Engineer: The target is a GIY-YIG nuclease family protein from Nitrosocosmicus.

Target sequence: MAYKIILSSGKEIYLGLEKSVDRITIQNTLPLPPDIKIIYELSPNKSKFLNELKVHLMQMEVSTEIYPSFEKLESINLANFIYFDGFSRNKLIHEIHKLADATDLVFIMWKKFTESHLPSDGQKS

Starting minibinder: QEPLSEKELLILILPTLIIDFAEDAEDEDRIIIEGDDFRVELTVDPNQGTIYLALRDKDDDIIFIVTKEAPPDDEIPEALEEAVDRLAEVFQ

Predicted complex (target, then binder):
Amino acid sequence: MAYKIILSSGKEIYLGLEKSVDRITIQNTLPLPPDIKIIYELSPNKSKFLNELKVHLMQMEVSTEIYPSFEKLESINLANFIYFDGFSRNKLIHEIHKLADATDLVFIMWKKFTESHLPSDGQKS
Amino acid sequence: QEPLSEKELLILILPTLIIDFAEDAEDEDRIIIEGDDFRVELTVDPNQGTIYLALRDKDDDIIFIVTKEAPPDDEIPEALEEAVDRLAEVFQ
């Protein structure tokens, strides 16, 4: 069972309970916008982009899953977990805000990736 | 060590989110929590001193609603605690 929390910013965070292992899951799945997906699929820099993204997310202590594959990236899942015996209100709040910040990071890196592959000629030159 | 039920999880997380939301709100702000069969909507307007908590079913019909005036910031947590207690009675 999962609860969707919609923050005042509009960001969505999904809370779940995994009863078999007594933990709370905190996650969000970020679909690639269609235009970014096309750029990613044609890019020679897929590995660089994804490795840089993973490093940043690892530094934030946020788990990352890619769907369906490295080659055909359609979405990125951000997740963390809180085991119930380690639960506190402060940890819950911290993990929710951290996932929201990680979401911002993903969007920033998508924007940078897109800009690095588009010539500015049509707008600037 | 008993496994948490889904209702127990909501009762645990809702006060935490309400307290964080109320303590950080400088202007009107809103949090929505959606489950399979329900929607909880919390709105805090510290400038007007208004707290609105609504529980809705899957058809968007209001099951339970609390509206509180809580002008001082130090009274907002008490009003929210009362609303959470009433919400917990609905989930029994």

Analyst: All structures and outcomes here are computed predictions, with no laboratory measurement behind them.

Engineer: The first variant makes L12E, I19R and E41T in the binder. On its first helix, L12 rests against target F87 and I19 grazes target R89, while E41, on its second strand, has no lasting contact. What's the predicted effect on binding?

Analyst: Negative, so the starting design remains the parent. No reliable bound structure emerges. Putting a charge against an aromatic ring may be costly, but the three substitutions aren't separated.

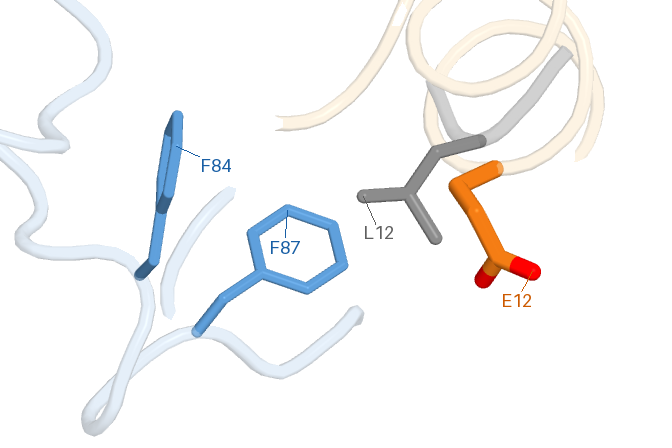
Binder L12E beside target F84 and F87, with the old side chain in gray, the new one in orange and target residues in blue. In every panel, a dashed line is a polar contact in that particular model; the text follows the consensus of the predictions, so the two can differ.

Engineer: Binder L9, in the helix, sits against target Y3, L17 and I24, and binder loop residue D29 brushes target S8. What would you anticipate from L9K with D29P?

Analyst: A predicted decline, with no dependable placement on the target. Lysine probably suits that hydrophobic patch poorly, and proline could also distort the loop.

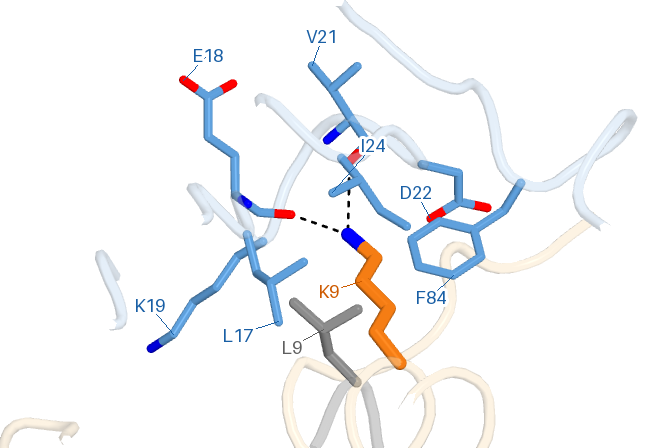
Binder L9K among target residues including L17, I24 and F84.

Engineer: Binder E6, early in the helix, touches target M1 and Y3 and has a backbone hydrogen bond to that tyrosine. I only have budget for improvements. Does E6D qualify?

Analyst: It doesn't; predicted binding goes down, and the docking becomes uncertain. Aspartate keeps the charge but is one carbon shorter, so reach may matter, as may its weaker preference for helices.

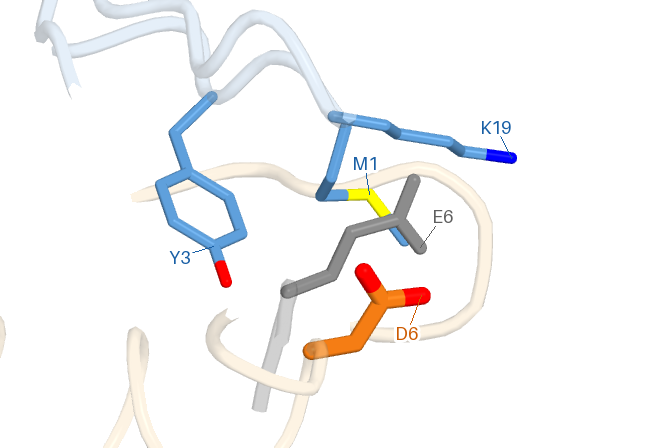
Binder E6D with target M1, Y3 and K19.

Engineer: Binder I31, on the first strand, leans on target I5. Should I worry that I31E might wreck binding?

Analyst: Yes, binding is predicted to worsen, and no trustworthy complex appears. The likely cost is placing a carboxylate, which prefers water, against a hydrocarbon side chain.

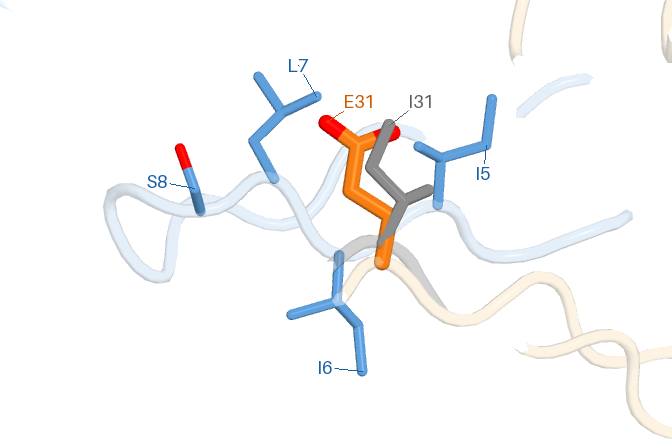
Binder I31E alongside target I5, I6, L7 and S8.

Engineer: Binder P3, in the opening loop, skims target D22, binder K7 skims target Y3, and binder L12 lies on target F87. Which direction does binding move with P3F, K7L and L12E?

Analyst: Downward in the prediction, with no clear bound arrangement. Both variants containing L12E decline, which casts suspicion on the glutamate without isolating it.

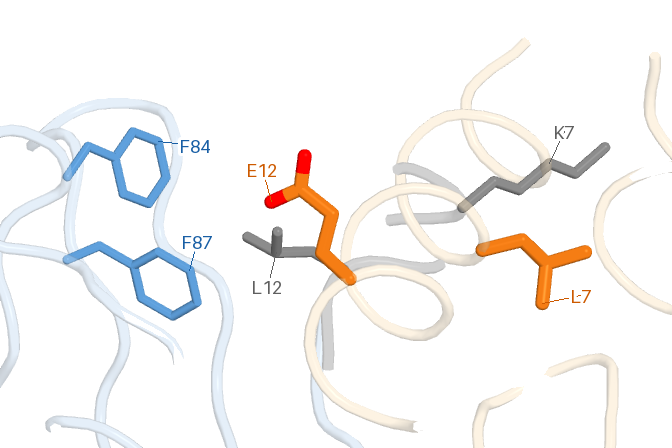
Binder L12E and K7L with target F84 and F87.

Engineer: Binder E6 contacts target M1 and Y3, and binder I33, on the first strand, contacts target I5. Does E6D with I33V tighten or loosen the modelled complex?

Analyst: It loosens the modelled complex and leaves its geometry in doubt. E6D is already unfavorable alone, so I can't tell what the smaller valine contributes.

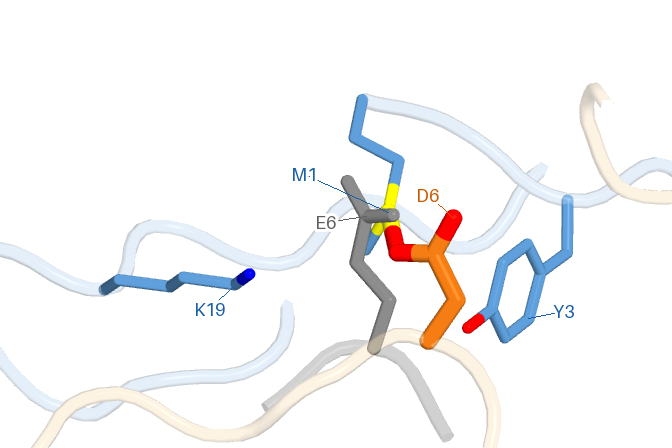
Binder E6D near target M1, Y3 and K19.

Engineer: Binder S5, in the opening loop, lightly touches target L17 and K19. What does S5T do to predicted binding?

Analyst: Neutral, so it isn't kept. Threonine makes the same glancing contacts, and its extra methyl group apparently finds little to do.

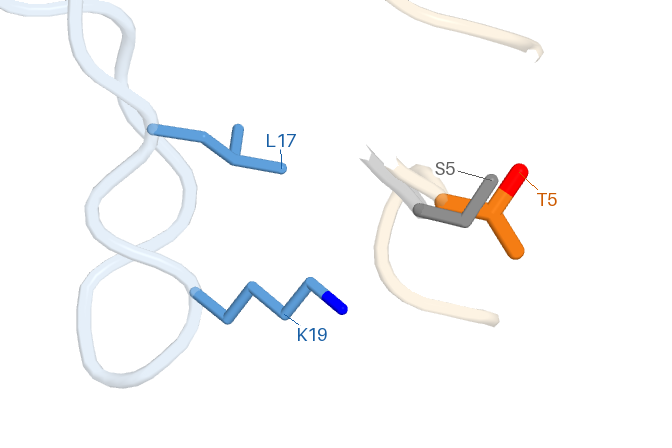
Binder S5T with target L17 and K19.

Engineer: In that loop, binder P3 grazes target D22, binder L4 rests on target L17 and F84, and binder S5 brushes target L17 and K19. What would you expect from P3F, L4M and S5T together?

Analyst: A predicted improvement, and this becomes the parent. Binder F3 skims target D22 and F84, M4 rests on target L17, and T5 grazes that leucine. Farther along, binder D20 now presses against target H97. Since S5T alone is neutral, the other substitutions may reseat the loop, but the local contacts don't clearly explain the gain.

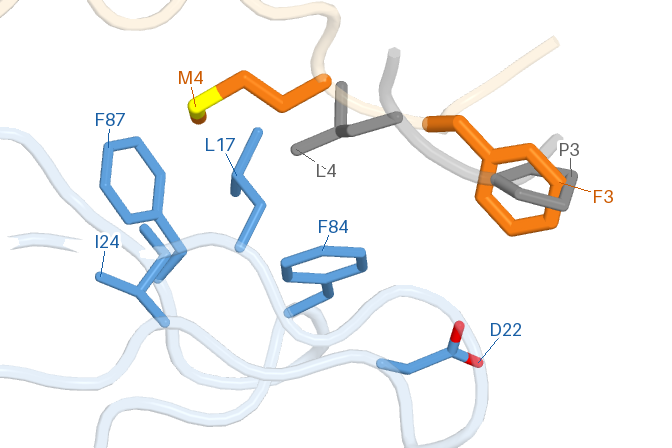
Binder L4M and P3F with target L17, D22, I24, F84 and F87.

Engineer: In this parent's helix, L10 meets target Y3, and I13 meets target I5 and L15. Does L10V with I13F earn a place in my budget?

Analyst: It doesn't; predicted binding falls sharply, and the binder has no convincing placement. Phenylalanine may crowd the interface while valine leaves a gap, though either could dominate.

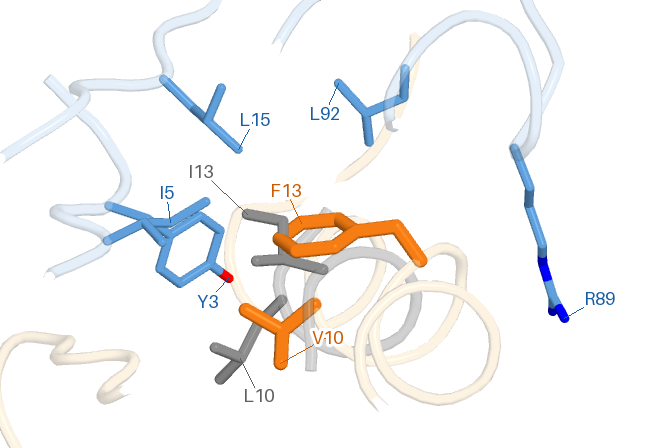
Binder I13F and L10V with target Y3, I5, L15, R89 and L92.

Engineer: Take binder I13 again, against target I5 and L15. Should I worry about I13L?

Analyst: No, it seems to leave predicted binding alone, and the parent stays. The leucine touches target I5 and L92, while binder M4 loses target L17. A hydrophobic residue of equal size apparently trades one contact for another here.

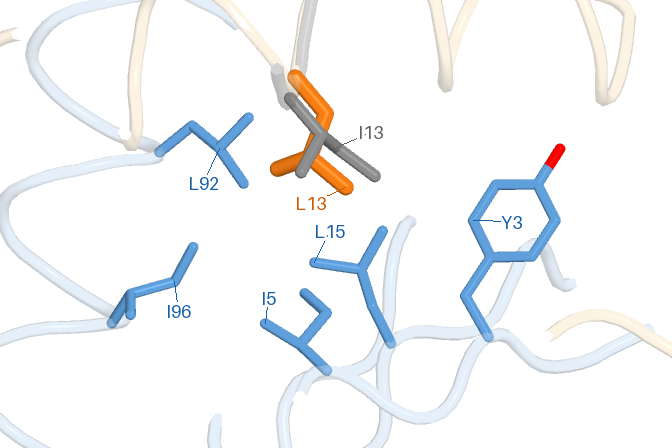
Binder I13L with target Y3, I5, L15, L92 and I96.

Engineer: Binder T16, in the helix, hydrogen-bonds to target R89 and touches target I93. Which way does binding go with T16L?

Analyst: Upward in the prediction, making this the parent. Leucine gives up the hydrogen bond and lies against both of those target helix residues, probably suiting the isoleucine and the hydrocarbon stem of the arginine. Binder F3 also gains target L17 and I24, and binder E6 gains target L17 as binder M4 loses it.

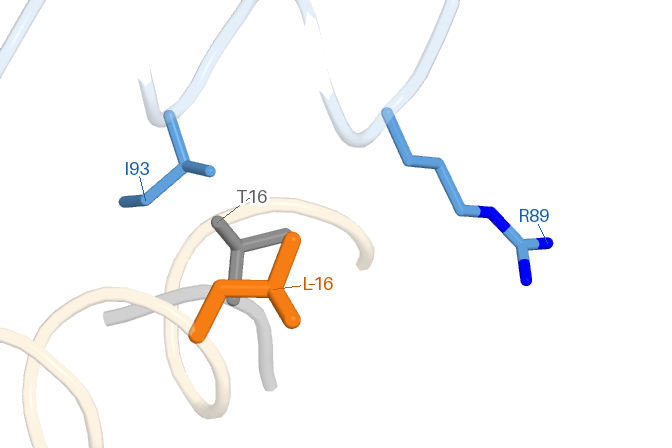
Binder T16L with target R89 and I93.

Engineer: Binder I19 now has no consistent contact, and binder G35, in the loop after the first strand, just reaches target Y3. Do I19R and G35S tighten or loosen the complex?

Analyst: They tighten the modelled complex, and both carry forward. Binder S35 settles against target Y3, and R19 grazes target I93. Binder I31 loses target L7, and binder E34 loses its packing and salt bridge with target K4. Serine may help by giving the tyrosine a side chain to lean on, but neither substitution is isolated.

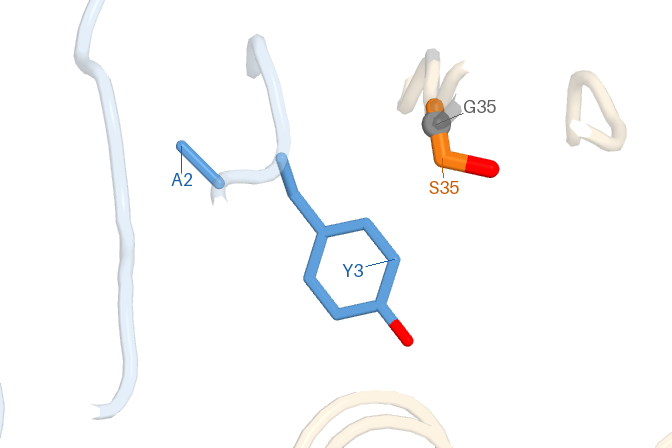
Binder G35S with target A2 and Y3.

Engineer: In this parent, binder I13 sits against target L92 and I96. What's the predicted effect of I13L now?

Analyst: Negative. Leucine touches target I5 and L92 but no longer I96. Binder F21 gains target I93, while binder K7 loses a backbone hydrogen bond to target Y3. The same substitution is neutral in an earlier parent, so isoleucine's branching seems to matter more in this setting.

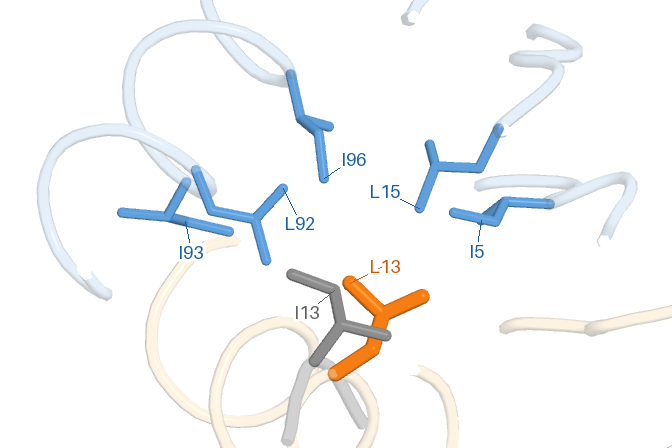
Binder I13L with target I5, L15, L92, I93 and I96.

Engineer: Binder L16 lies on target R89 and I93, and binder loop residue D24 has no stable contact. What do you anticipate from L16S with D24S?

Analyst: A large predicted decline. Binder S16 still touches both residues, and S24 stays unengaged. Binder L17 gains target I93 and binder E34 regains its salt bridge, but binder F3, L12 and I13 lose target L17, R89 and I96, respectively. A small polar residue at 16 probably buries less hydrophobic surface, though D24S may contribute.

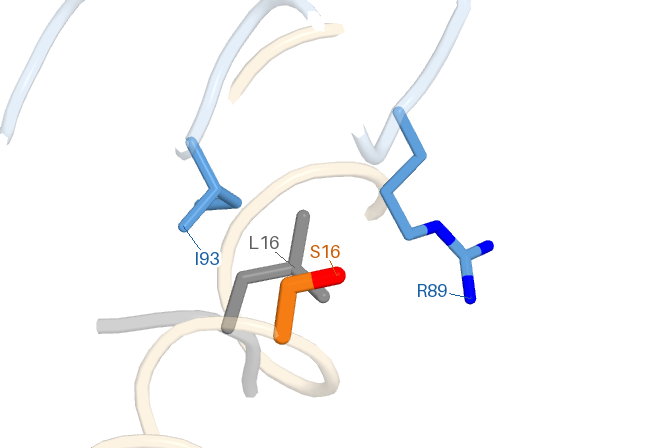
Binder L16S with target R89 and I93.

Engineer: Binder P15, in the helix, has no regular contact, binder L16 covers target R89 and I93, and binder I31 now only brushes target I6. Is the combination of P15I, L16S and I31E worth my budget?

Analyst: It isn't; predicted binding drops steeply. Binder I15 reaches target R89, S16 keeps only target I93, and E31 meets target L7. Binder L9 and I13 gain contacts, but binder F3 loses target L17, I24 and F87. Polar groups facing hydrophobic residues are a plausible cause, although only I31E has been judged alone.

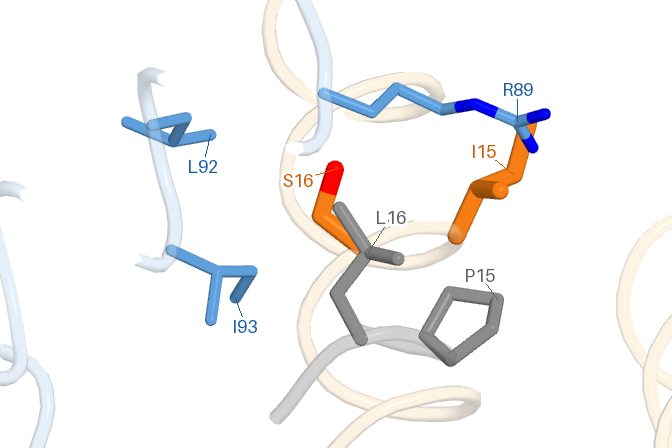
Binder L16S and P15I with target R89, L92 and I93.

Engineer: Binder I13 contacts target L92 and I96. On the binder's first strand, R30 pairs backbones with target S8, and I31 skims target I6. Should I be nervous about I13L, R30V and I31E?

Analyst: Yes, binding is predicted to worsen greatly, with no reliable complex to inspect. I13L is unfavorable in this parent and I31E in the starting design, so their costs may combine. The part R30V plays is unknown.

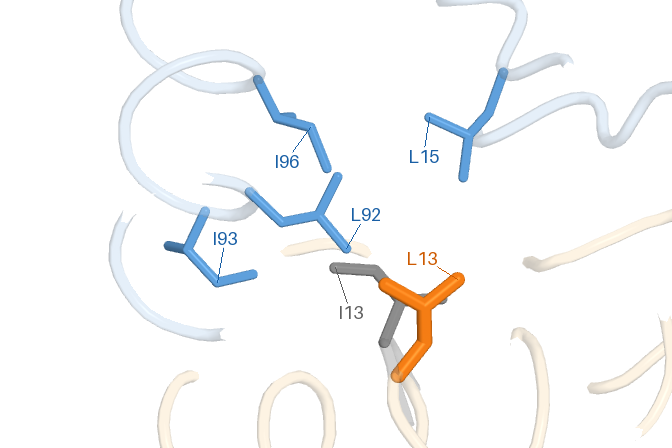
Binder I13L with target L15, L92, I93 and I96.

Engineer: Binder E6 touches target M1, Y3 and L17, with a backbone hydrogen bond to the tyrosine, and binder I13 touches target L92 and I96. Where does binding move with E6D and I13L?

Analyst: Downward in the prediction. Binder D6 keeps those contacts except target L17, and L13 meets target I5, L15 and L92. Binder F21 gains target I93, but binder F3 loses target I24, and the hydrogen bonds from binder K7 to target Y3 and binder D20 to target H97 disappear. Small changes in shape seem to spread along the helix.

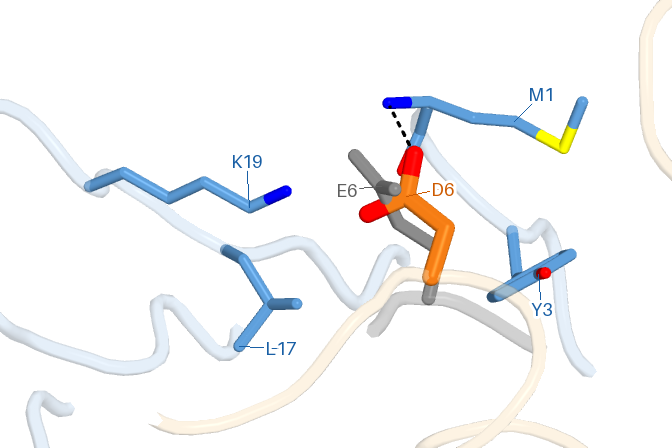
Binder E6D with target M1, Y3, L17 and K19.

Engineer: Binder Q1 has no persistent contact, binder R30 pairs with the backbone of target S8, and binder I33 rests on target Y3 and I5. Do Q1S, R30V and I33V tighten or loosen the complex?

Analyst: They loosen the modelled complex considerably. Binder S1 stays free, V30 loses the pairing, and V33 keeps only target Y3. Binder F3 loses target L17 and I24, binder E6 trades packing on target Y3 for a salt bridge to target K19, and binder D20 hydrogen-bonds to the backbone of target S8. That suggests the binder shifts as its strand loses grip, though no single substitution can be blamed.

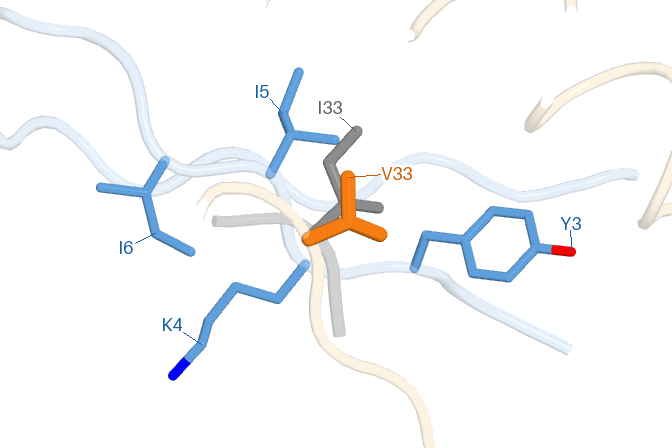
Binder I33V with target Y3, K4, I5 and I6.

Engineer: Which design comes out best overall?

Analyst: The parent carrying P3F, L4M, S5T, T16L, I19R and G35S. It is predicted to bind far better than the start, with a confidently modelled interface.

Its sequence: QEFMTEKELLILILPLLIRDFAEDAEDEDRIIIESDDFRVELTVDPNQGTIYLALRDKDDDIIFIVTKEAPPDDEIPEALEEAVDRLAEVFQ

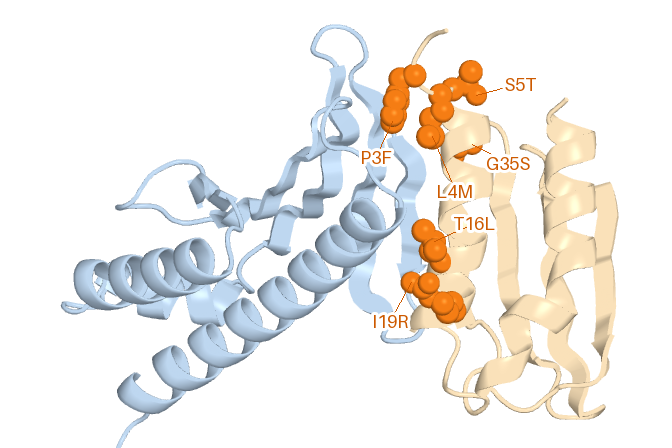
The whole final complex, with the target in pale blue, the binder in pale orange and side chains that differ from the start as orange spheres.

Engineer: What does this target want from a binder?

Analyst: The predictions favor a hydrophobic helix face beside a paired strand. Binder L9, L10, L12, I13, L16, L17 and F21 cover target strand residues Y3, I5, L7, L15 and L17, along with target F87 and the helix from R89 to H97. Binder R30, I32 and E34 pair backbones with target S8, I6 and K4, while binder I33 rests on target Y3 and I5. Binder F3 lies among target L17, I24, F84 and F87, and binder D20 hydrogen-bonds to target H97.

Single substitutions favor leucine at binder position 16, glutamate over aspartate at 6, isoleucine over glutamate at 31 and, in the best design, isoleucine over leucine at 13. An aromatic residue at 3, methionine at 4, arginine at 19 and serine at 35 are supported only in combination. Combined variants also suggest avoiding charges at 9 and 12, extra bulk at 13, and smaller side chains at 10, 16 and 33.